How does a binder grip a surface where greasy side chains lie among charged and polar ones? Covering hydrocarbon is favorable, but every polar group pulled away from water needs a new partner. This is the problem posed by a site built mostly of helix and loop on a glyoxalase/bleomycin resistance/dioxygenase family protein from Mageeibacillus indolicus.

The target sequence: MNMKPIVLDAIVLDSPDVRLLTEFYARLLSWKIDFINDETCGRVSSPNGGCKILIQLNKIYERPIWPEQKQSQQQQAHLDFELQNQEEMKIAIQHALGCGATMAKEQFGYNKSKQAYSWVTLIDPVGHPFCFVIW

The starting nanobody, our first lead: QVQLQESGGGLVQAGGSLRLSCAASGSTSGIFFTGWYRQAPGKEREFVAAILDDGITFYADSVKGRFTISRDNAKNTVYLQMNSLKPEDTAVYYCAVFILTGDFYDYWGQGTQVTVSS

The two are predicted to dock like this:
């Protein structure tokens, strides 16, 4: 019996406040909210399809620390959102800050040979790092 | 280094207006946007408004249509015109500038109190 290819349906993020983070990613990405179910689970999806983002309640949530530090809650994965150029990057950063993100204090994405950012790291309202990237 | 000085806060009745100013001095090259934030007692600091280096502005939903951010480049000063003030606008208002020229740097003012009475 051969297994058919399995679809990656969603990435799931923990949050102490499901509505807050679900609404954040919907605004950040111009995605739709599929549901927010009794404040325990939320989902956003792109109008163009693809992998979804789910938000899952964690009542004992501890905010991750980034960049990593020993004996602290470390992020184990993060999301990259692709942009096309540096002007779009500036607009996206401002938009993300207006949605409730913060800039990560340390930025490792400056490419000296291109004199441009290949990526910029931000922190979502509950502490997950995410990046805007230009490949 | 950038130093920021806010002014213009005070006590005002609901429906009234105030204009906040944020004067920047020091090494101001590399600022890509300037923003206003506010913090009420017992609450987290929240975004209010921002202006990009190219003049594009954006606003929190709670203040759209009532607040206007603007900039006077000759004075290195950013303004927040606050109209139709509500008691819910009561907070300490902070000006911040953001510089992204290698590492990220943010500089914040000391804050100015806005109190809106009913």
């Amino acid at each position: 019996m051969n297994m058919k290819p399995i679809v990656l349906d969603a990435i799931v993020l923990d949050s102490p406040d499901v509505r807050l983070l679900t609404e954040f990613y919907a605004r950040l990405l111009s995605w739709k909210i599929d549901f927010i179910n009794d404040e325990t689970c939320g989902r956003v999806s792109s109008p163009n399809g693809g992998c979804k983002i789910l938000i899952q309640l964690n009542k004992i949530y501890e905010r991750p620390i980034w960049p990593e530090q020993k004996q602290s809650q470390q992020q184990q994965a993060h999301l990259d959102f692709e942009l096309q150029n540096q002007e779009e990057m500036k607009i996206a950063i401002q938009h993300a800050l207006g949605c409730g993100a913060t800039m990560a204090k340390e930025q490792f994405g400056y490419n000296k040979s291109k004199q441009a950012y290949s990526w910029v790291t931000l922190i979502d309202p509950v502490g997950h790092p995410f990046c805007f990237v230009i490949w | 280094q950038v130093q920021l000085q806010e002014s213009g806060g005070g006590l005002v009745q609901a429906g009234g207006s105030l204009r906040l100013s944020c004067a920047a001095s020091g090494s101001t090259s590399g600022i890509f946007f300037t923003g206003w934030y506010r913090q009420a007692p017992g609450k987290e600091r929240e975004f209010v408004a921002a202006i990009l280096d190219d003049g594009i502005t954006f606003y929190a939903d709670s203040v759209k249509g009532r607040f206007t951010i603007s900039r006077d480049n000759a004075k290195n000063t950013v303004y927040l015109q606050m109209n139709s003030l509500k008691p819910e606008d009561t907070a300490v208002y902070y000006c911040a500038v953001f510089i992204l020229t290698g590492d990220f740097y943010d500089y914040w003012g000391q804050g100015t109190q806005v109190t809106v009475s009913s």

All structures and outcomes here come from computation, and none has been measured. Residues are numbered sequentially along each chain, not by an antibody scheme, and CDR1 to CDR3 are the nanobody's variable loops.

Trial 1 puts arginine in place of Thr101, isoleucine in place of Gly102 and glutamate in place of Asp106, all in CDR3. The variant is less likely to bind, by the model. Neither design docks reliably, so contacts cannot say why.

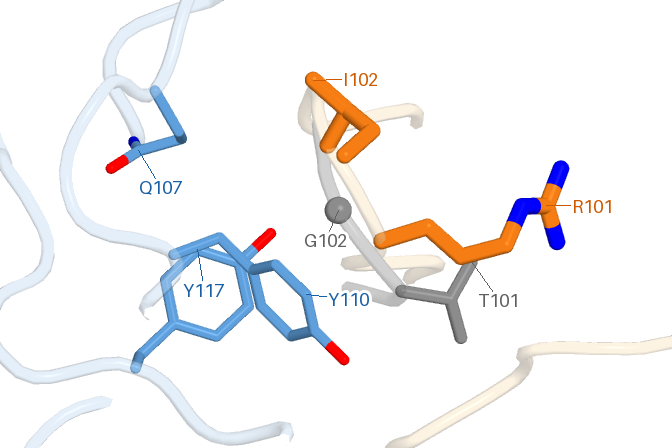
Binder Arg101 and Ile102 near target Gln107, Tyr110 and Tyr117, with old side chains gray, new ones orange and target residues blue. Only one of the repeated predictions is pictured each time, with dashes for its possible hydrogen bonds; some don't hold up in repeat predictions, and the text doesn't count them.

Trial 2, phenylalanine in place of Leu52 in CDR2, leaves the modelled likelihood of binding about the same. One bulky hydrophobic residue replaces another, the placement stays uncertain, and the starting design remains the current lead.

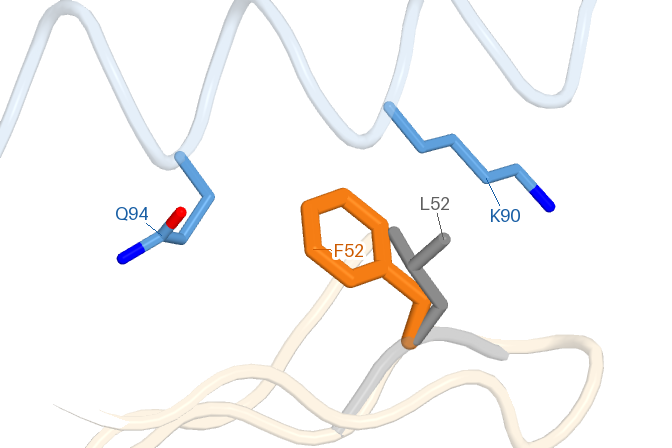
Phenylalanine in place of Leu52 near target Lys90 and Gln94, with the old binder overlaid on the new pose.

In trial 3, glycine in place of Phe32 in CDR1 makes binding less likely, by the model. Glycine removes the ring and may loosen the loop, but there is no trustworthy complex to check this against.

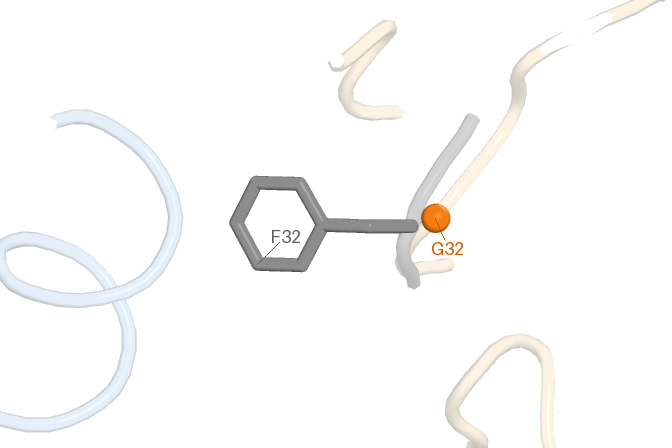
Glycine in place of Phe32, with the old binder overlaid on the new pose and no target residue near enough to draw.

Trial 4 puts asparagine in place of Ala50 in CDR2, and the model finds this design more likely to bind. A definite pose emerges, with Asn50 hydrogen bonded to target Gln94. An amide can pair with another amide as alanine's methyl cannot, which plausibly helps locate the binder on the helix. This becomes the current lead.

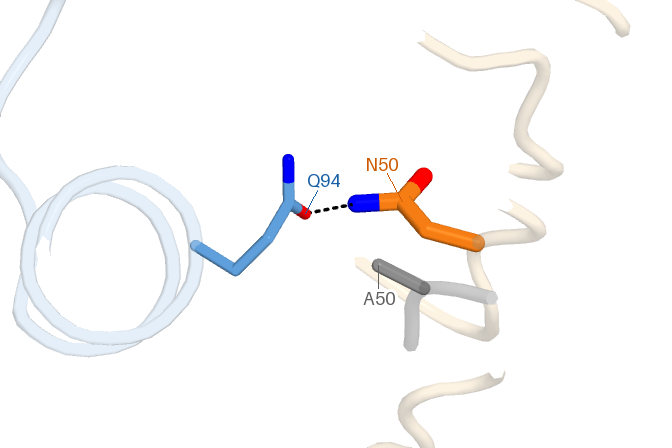
Asparagine in place of Ala50, with target Gln94.

With glutamate in place of Asp103 in CDR3, trial 5 is predicted less likely to bind. Asp103 lies against target Glu106 and hydrogen bonds to the backbone of Gln107, whereas the variant has no dependable placement. The charge is unchanged, so the extra methylene may fit this arrangement poorly.

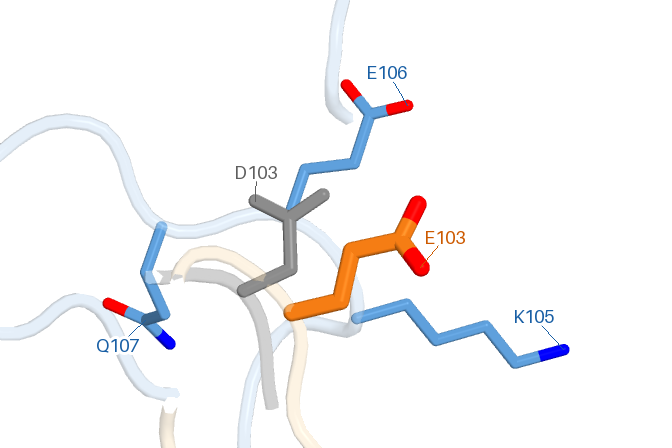
Glutamate in place of Asp103, with target Lys105, Glu106 and Gln107.

Trial 6 combines isoleucine in place of Thr28, serine in place of Leu52 and glutamate in place of Asp103, one mutation per CDR. By the model, it is far more likely to bind, and all three pass into the current lead. Position 28 has no lasting contact before or after. Leu52 rested against target Lys90 and Gln94, which serine only grazes, and Glu103 trades aspartate's contacts for a brush with target Tyr117.

Elsewhere, binder Phe33 takes over from Phe32 against target Ile93, Asn50 settles onto target Gln94 and bonds to its backbone, and Phe104 loses a backbone hydrogen bond to target Lys105. A smaller residue 52 may let its neighbors seat better, but this trial alone cannot assign credit.

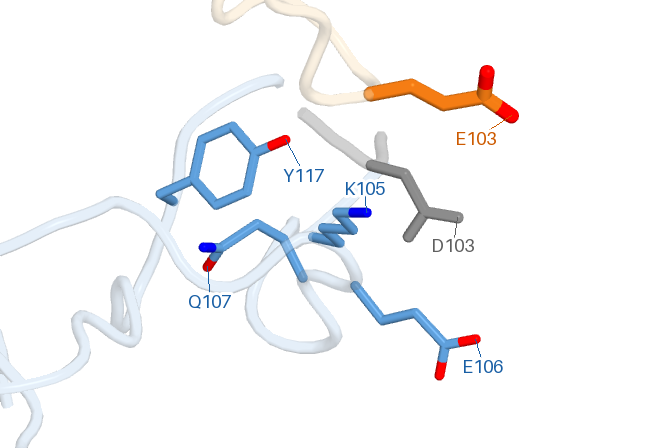
Glutamate in place of Asp103, with target Lys105, Glu106, Gln107 and Tyr117.

Trial 7 puts methionine in place of Thr101, isoleucine in place of Gly102 and histidine in place of Phe104. Binding becomes less likely in the model. Both 101 and 102 lose backbone hydrogen bonds to target Tyr117. Ile102 and His104 bond instead to the target backbone at Gln107 and Lys105, and histidine keeps phenylalanine's packing on Met103 and Lys105 while exchanging Gln107 for Ala104. The new contacts apparently fail to repay the old.

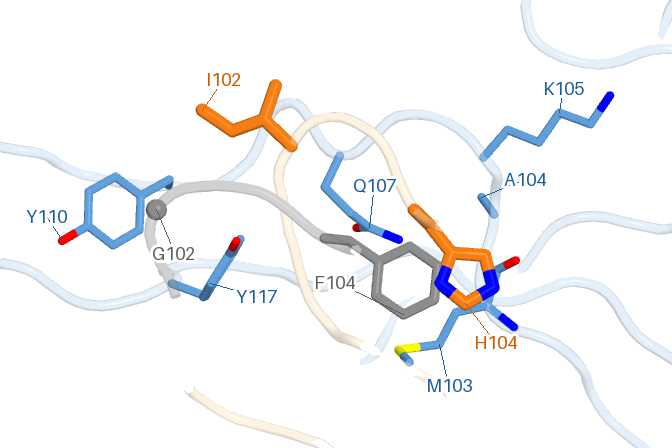
Binder His104 and Ile102, with target Met103, Ala104, Lys105, Gln107, Tyr110 and Tyr117.

Trial 8 has proline in place of Ser52, phenylalanine in place of Leu100 and leucine in place of Gly102, and the model judges it far less likely to bind. In the current lead, Leu100 leans on target Tyr117 and the Gly102 backbone bonds to it. The variant finds no reliable pose. Crowding near that tyrosine or a proline constraining CDR2 could each be responsible.

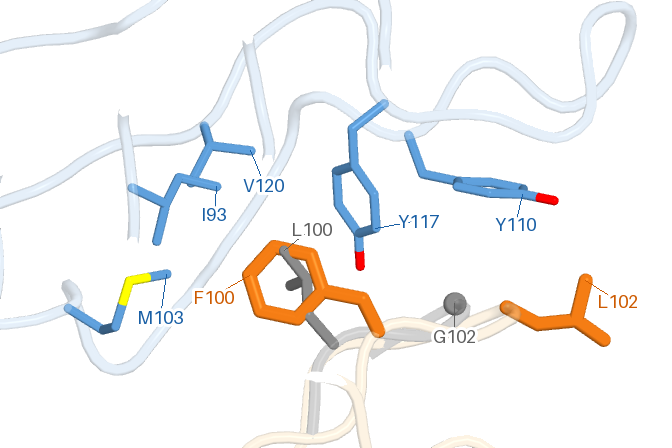
Binder Phe100 and Leu102, with target Ile93, Met103, Tyr110, Tyr117 and Val120.

Trial 9, leucine in place of Ser52, is far less likely to bind, by the model. Leucine again presses on target Lys90 and Gln94, and the pose shifts. Some contacts form elsewhere, but binder Phe33 leaves target Ile93, Phe47 leaves target Gly98, and Asn50 loses its bond to the Gln94 backbone. This reversal isolates serine's value in trial 6: a residue that touches less can apparently let its neighbors fit better.

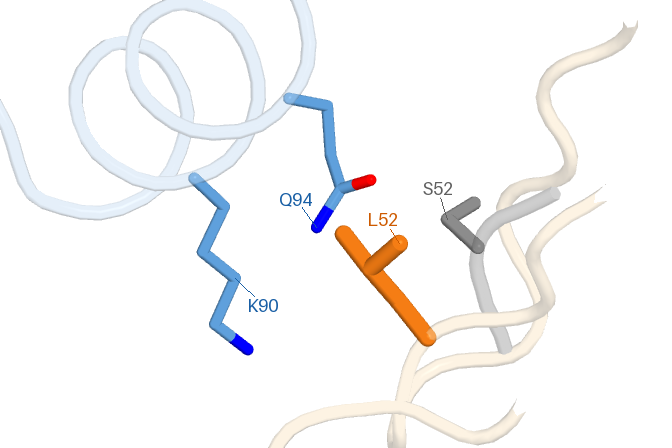
Leucine in place of Ser52, with target Lys90 and Gln94.

Valine in place of Phe104, trial 10, makes predicted binding far less likely. The CDR3 ring spans target Met103, Lys105 and Gln107, while valine holds no persistent contact, presumably for lack of reach. The effect spreads to CDR2, where Asp53 and Asp54 lose their salt bridges to target Lys90 and Ile56 leaves target Ile91.

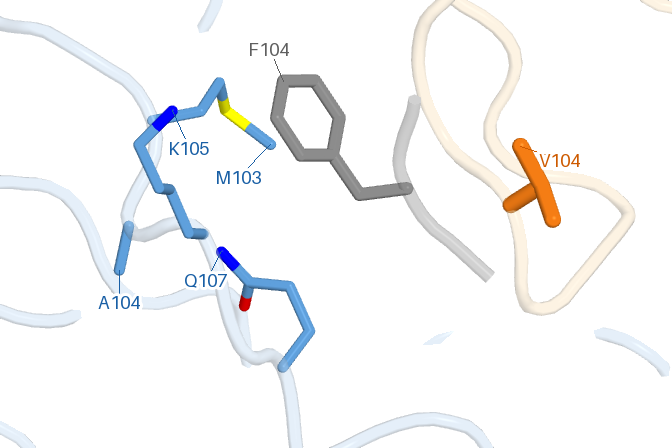
Valine in place of Phe104, with target Met103, Ala104, Lys105 and Gln107.

Trial 11 brings isoleucine in place of Phe33, arginine in place of Ser52 and alanine in place of Phe98. The model makes it far less likely to bind. Phe33 in CDR1 covers target Lys90, Ile93, Gln94 and Leu97, and Phe98 in CDR3 also meets Leu97. The variant cannot be placed with confidence. Losing two rings and enlarging residue 52 are plausible causes that cannot be separated here.

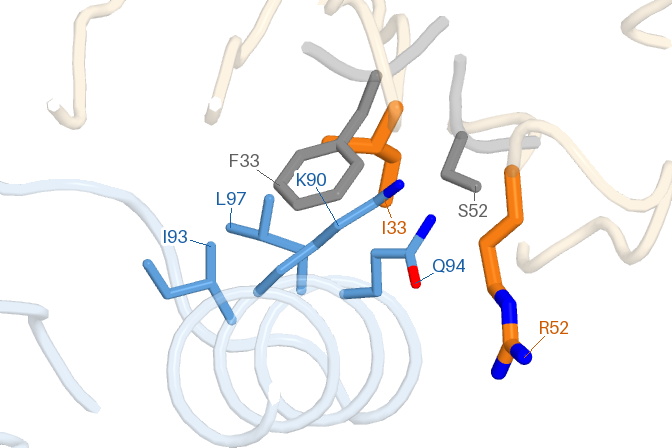
Binder Ile33 and Arg52, with target Lys90, Ile93, Gln94 and Leu97.

In trial 12, valine in place of Phe58 in CDR2 is about as likely to bind, by the model, and is not kept. The ring contacts target Gln94 and His95, and valine only Gln94. Other contacts also go, including Asn50's bond to the target backbone, so the contacts do not explain the even result.

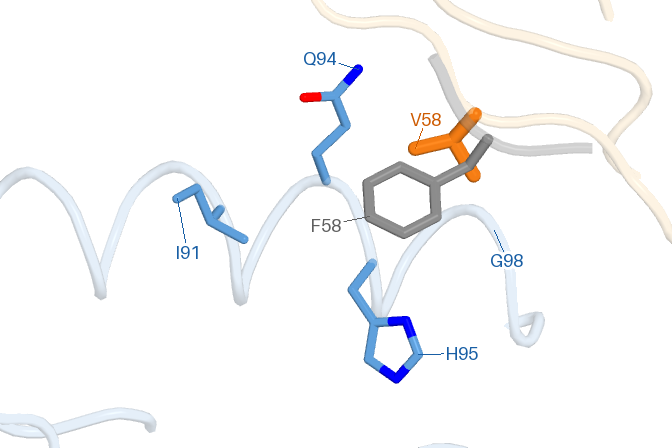
Valine in place of Phe58, with target Ile91, Gln94, His95 and Gly98.

Trial 13 puts isoleucine in place of Phe32. It is predicted more likely to bind and becomes the current lead. Phenylalanine lay against target Lys90, which isoleucine hardly reaches, so no new contact accounts for the gain. Since glycine here fared worse in the starting design, CDR1 may prefer moderate bulk.

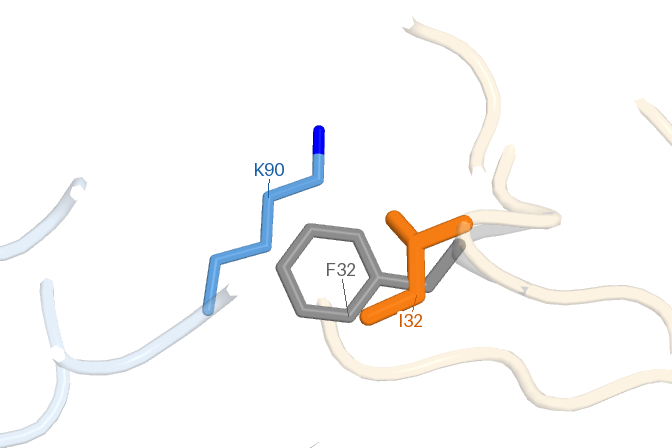
Isoleucine in place of Phe32, with target Lys90.

With arginine in place of Phe33, trial 14 is far less likely to bind in the model. The ring's seat on target Lys90, Ile93, Gln94 and Leu97 gives way to an uncertain pose. A positive charge probably suits neither the hydrophobic pair nor the neighboring lysine.

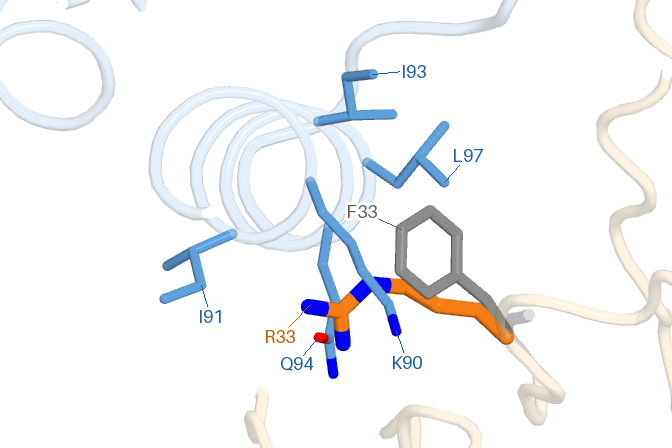
Arginine in place of Phe33, overlaid on the earlier pose, with target Lys90, Ile91, Ile93, Gln94 and Leu97.

Trial 15 puts arginine in place of Ile51, arginine in place of Leu100 and lysine in place of Gly102. By the model, binding is far less likely. Beforehand, Ile51 skims target Gln94, Leu100 sits on target Met103 and Tyr117, and Gly102 brushes target Tyr110 and Tyr117. Afterward no pose is convincing. Long cations may be costly against that methionine and those rings, though no single mutation can be blamed.

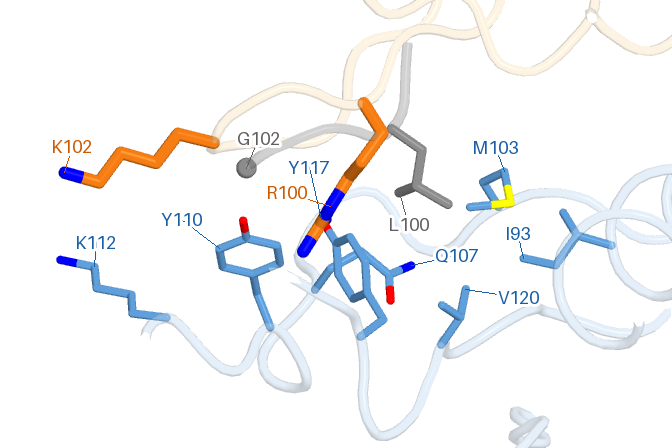
Binder Arg100 and Lys102, overlaid on the earlier pose, with target Ile93, Met103, Gln107, Tyr110, Lys112, Tyr117 and Val120.

The best design is that of trial 13, carrying Ile28, Ile32, Asn50, Ser52 and Glu103. Its interface is confidently predicted, and by the model it is far more likely to bind than the start.

Its sequence: QVQLQESGGGLVQAGGSLRLSCAASGSISGIIFTGWYRQAPGKEREFVANISDDGITFYADSVKGRFTISRDNAKNTVYLQMNSLKPEDTAVYYCAVFILTGEFYDYWGQGTQVTVSS

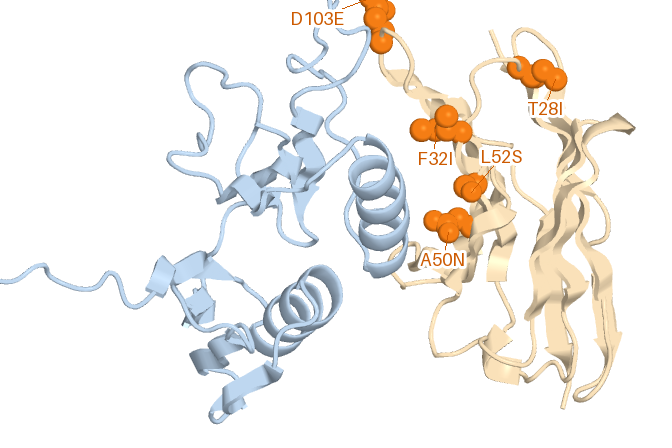
The whole final complex, with the target pale blue, the binder pale orange and side chains that differ from the start as orange spheres.

The predictions favor a hydrophobic center on the binder: a ring at 33 over target Ile93 and Leu97, another at 104 across target Met103, Lys105 and Gln107, and Phe98 and Leu100 covering target Leu97, Met103 and Tyr117. They favor an amide at 50 for target Gln94, a small serine at 52 and isoleucine at 32, while position 58 tolerates valine. Binder aspartates supply modelled salt bridges, none tested alone: 53 and 54 to target Lys90, 61 to Arg27 and 106 to Lys105. The predictions disfavor positive charge at 33, a short side chain at 104, renewed bulk at 52 and, on the evidence of combined mutations only, larger residues at 100 and 102.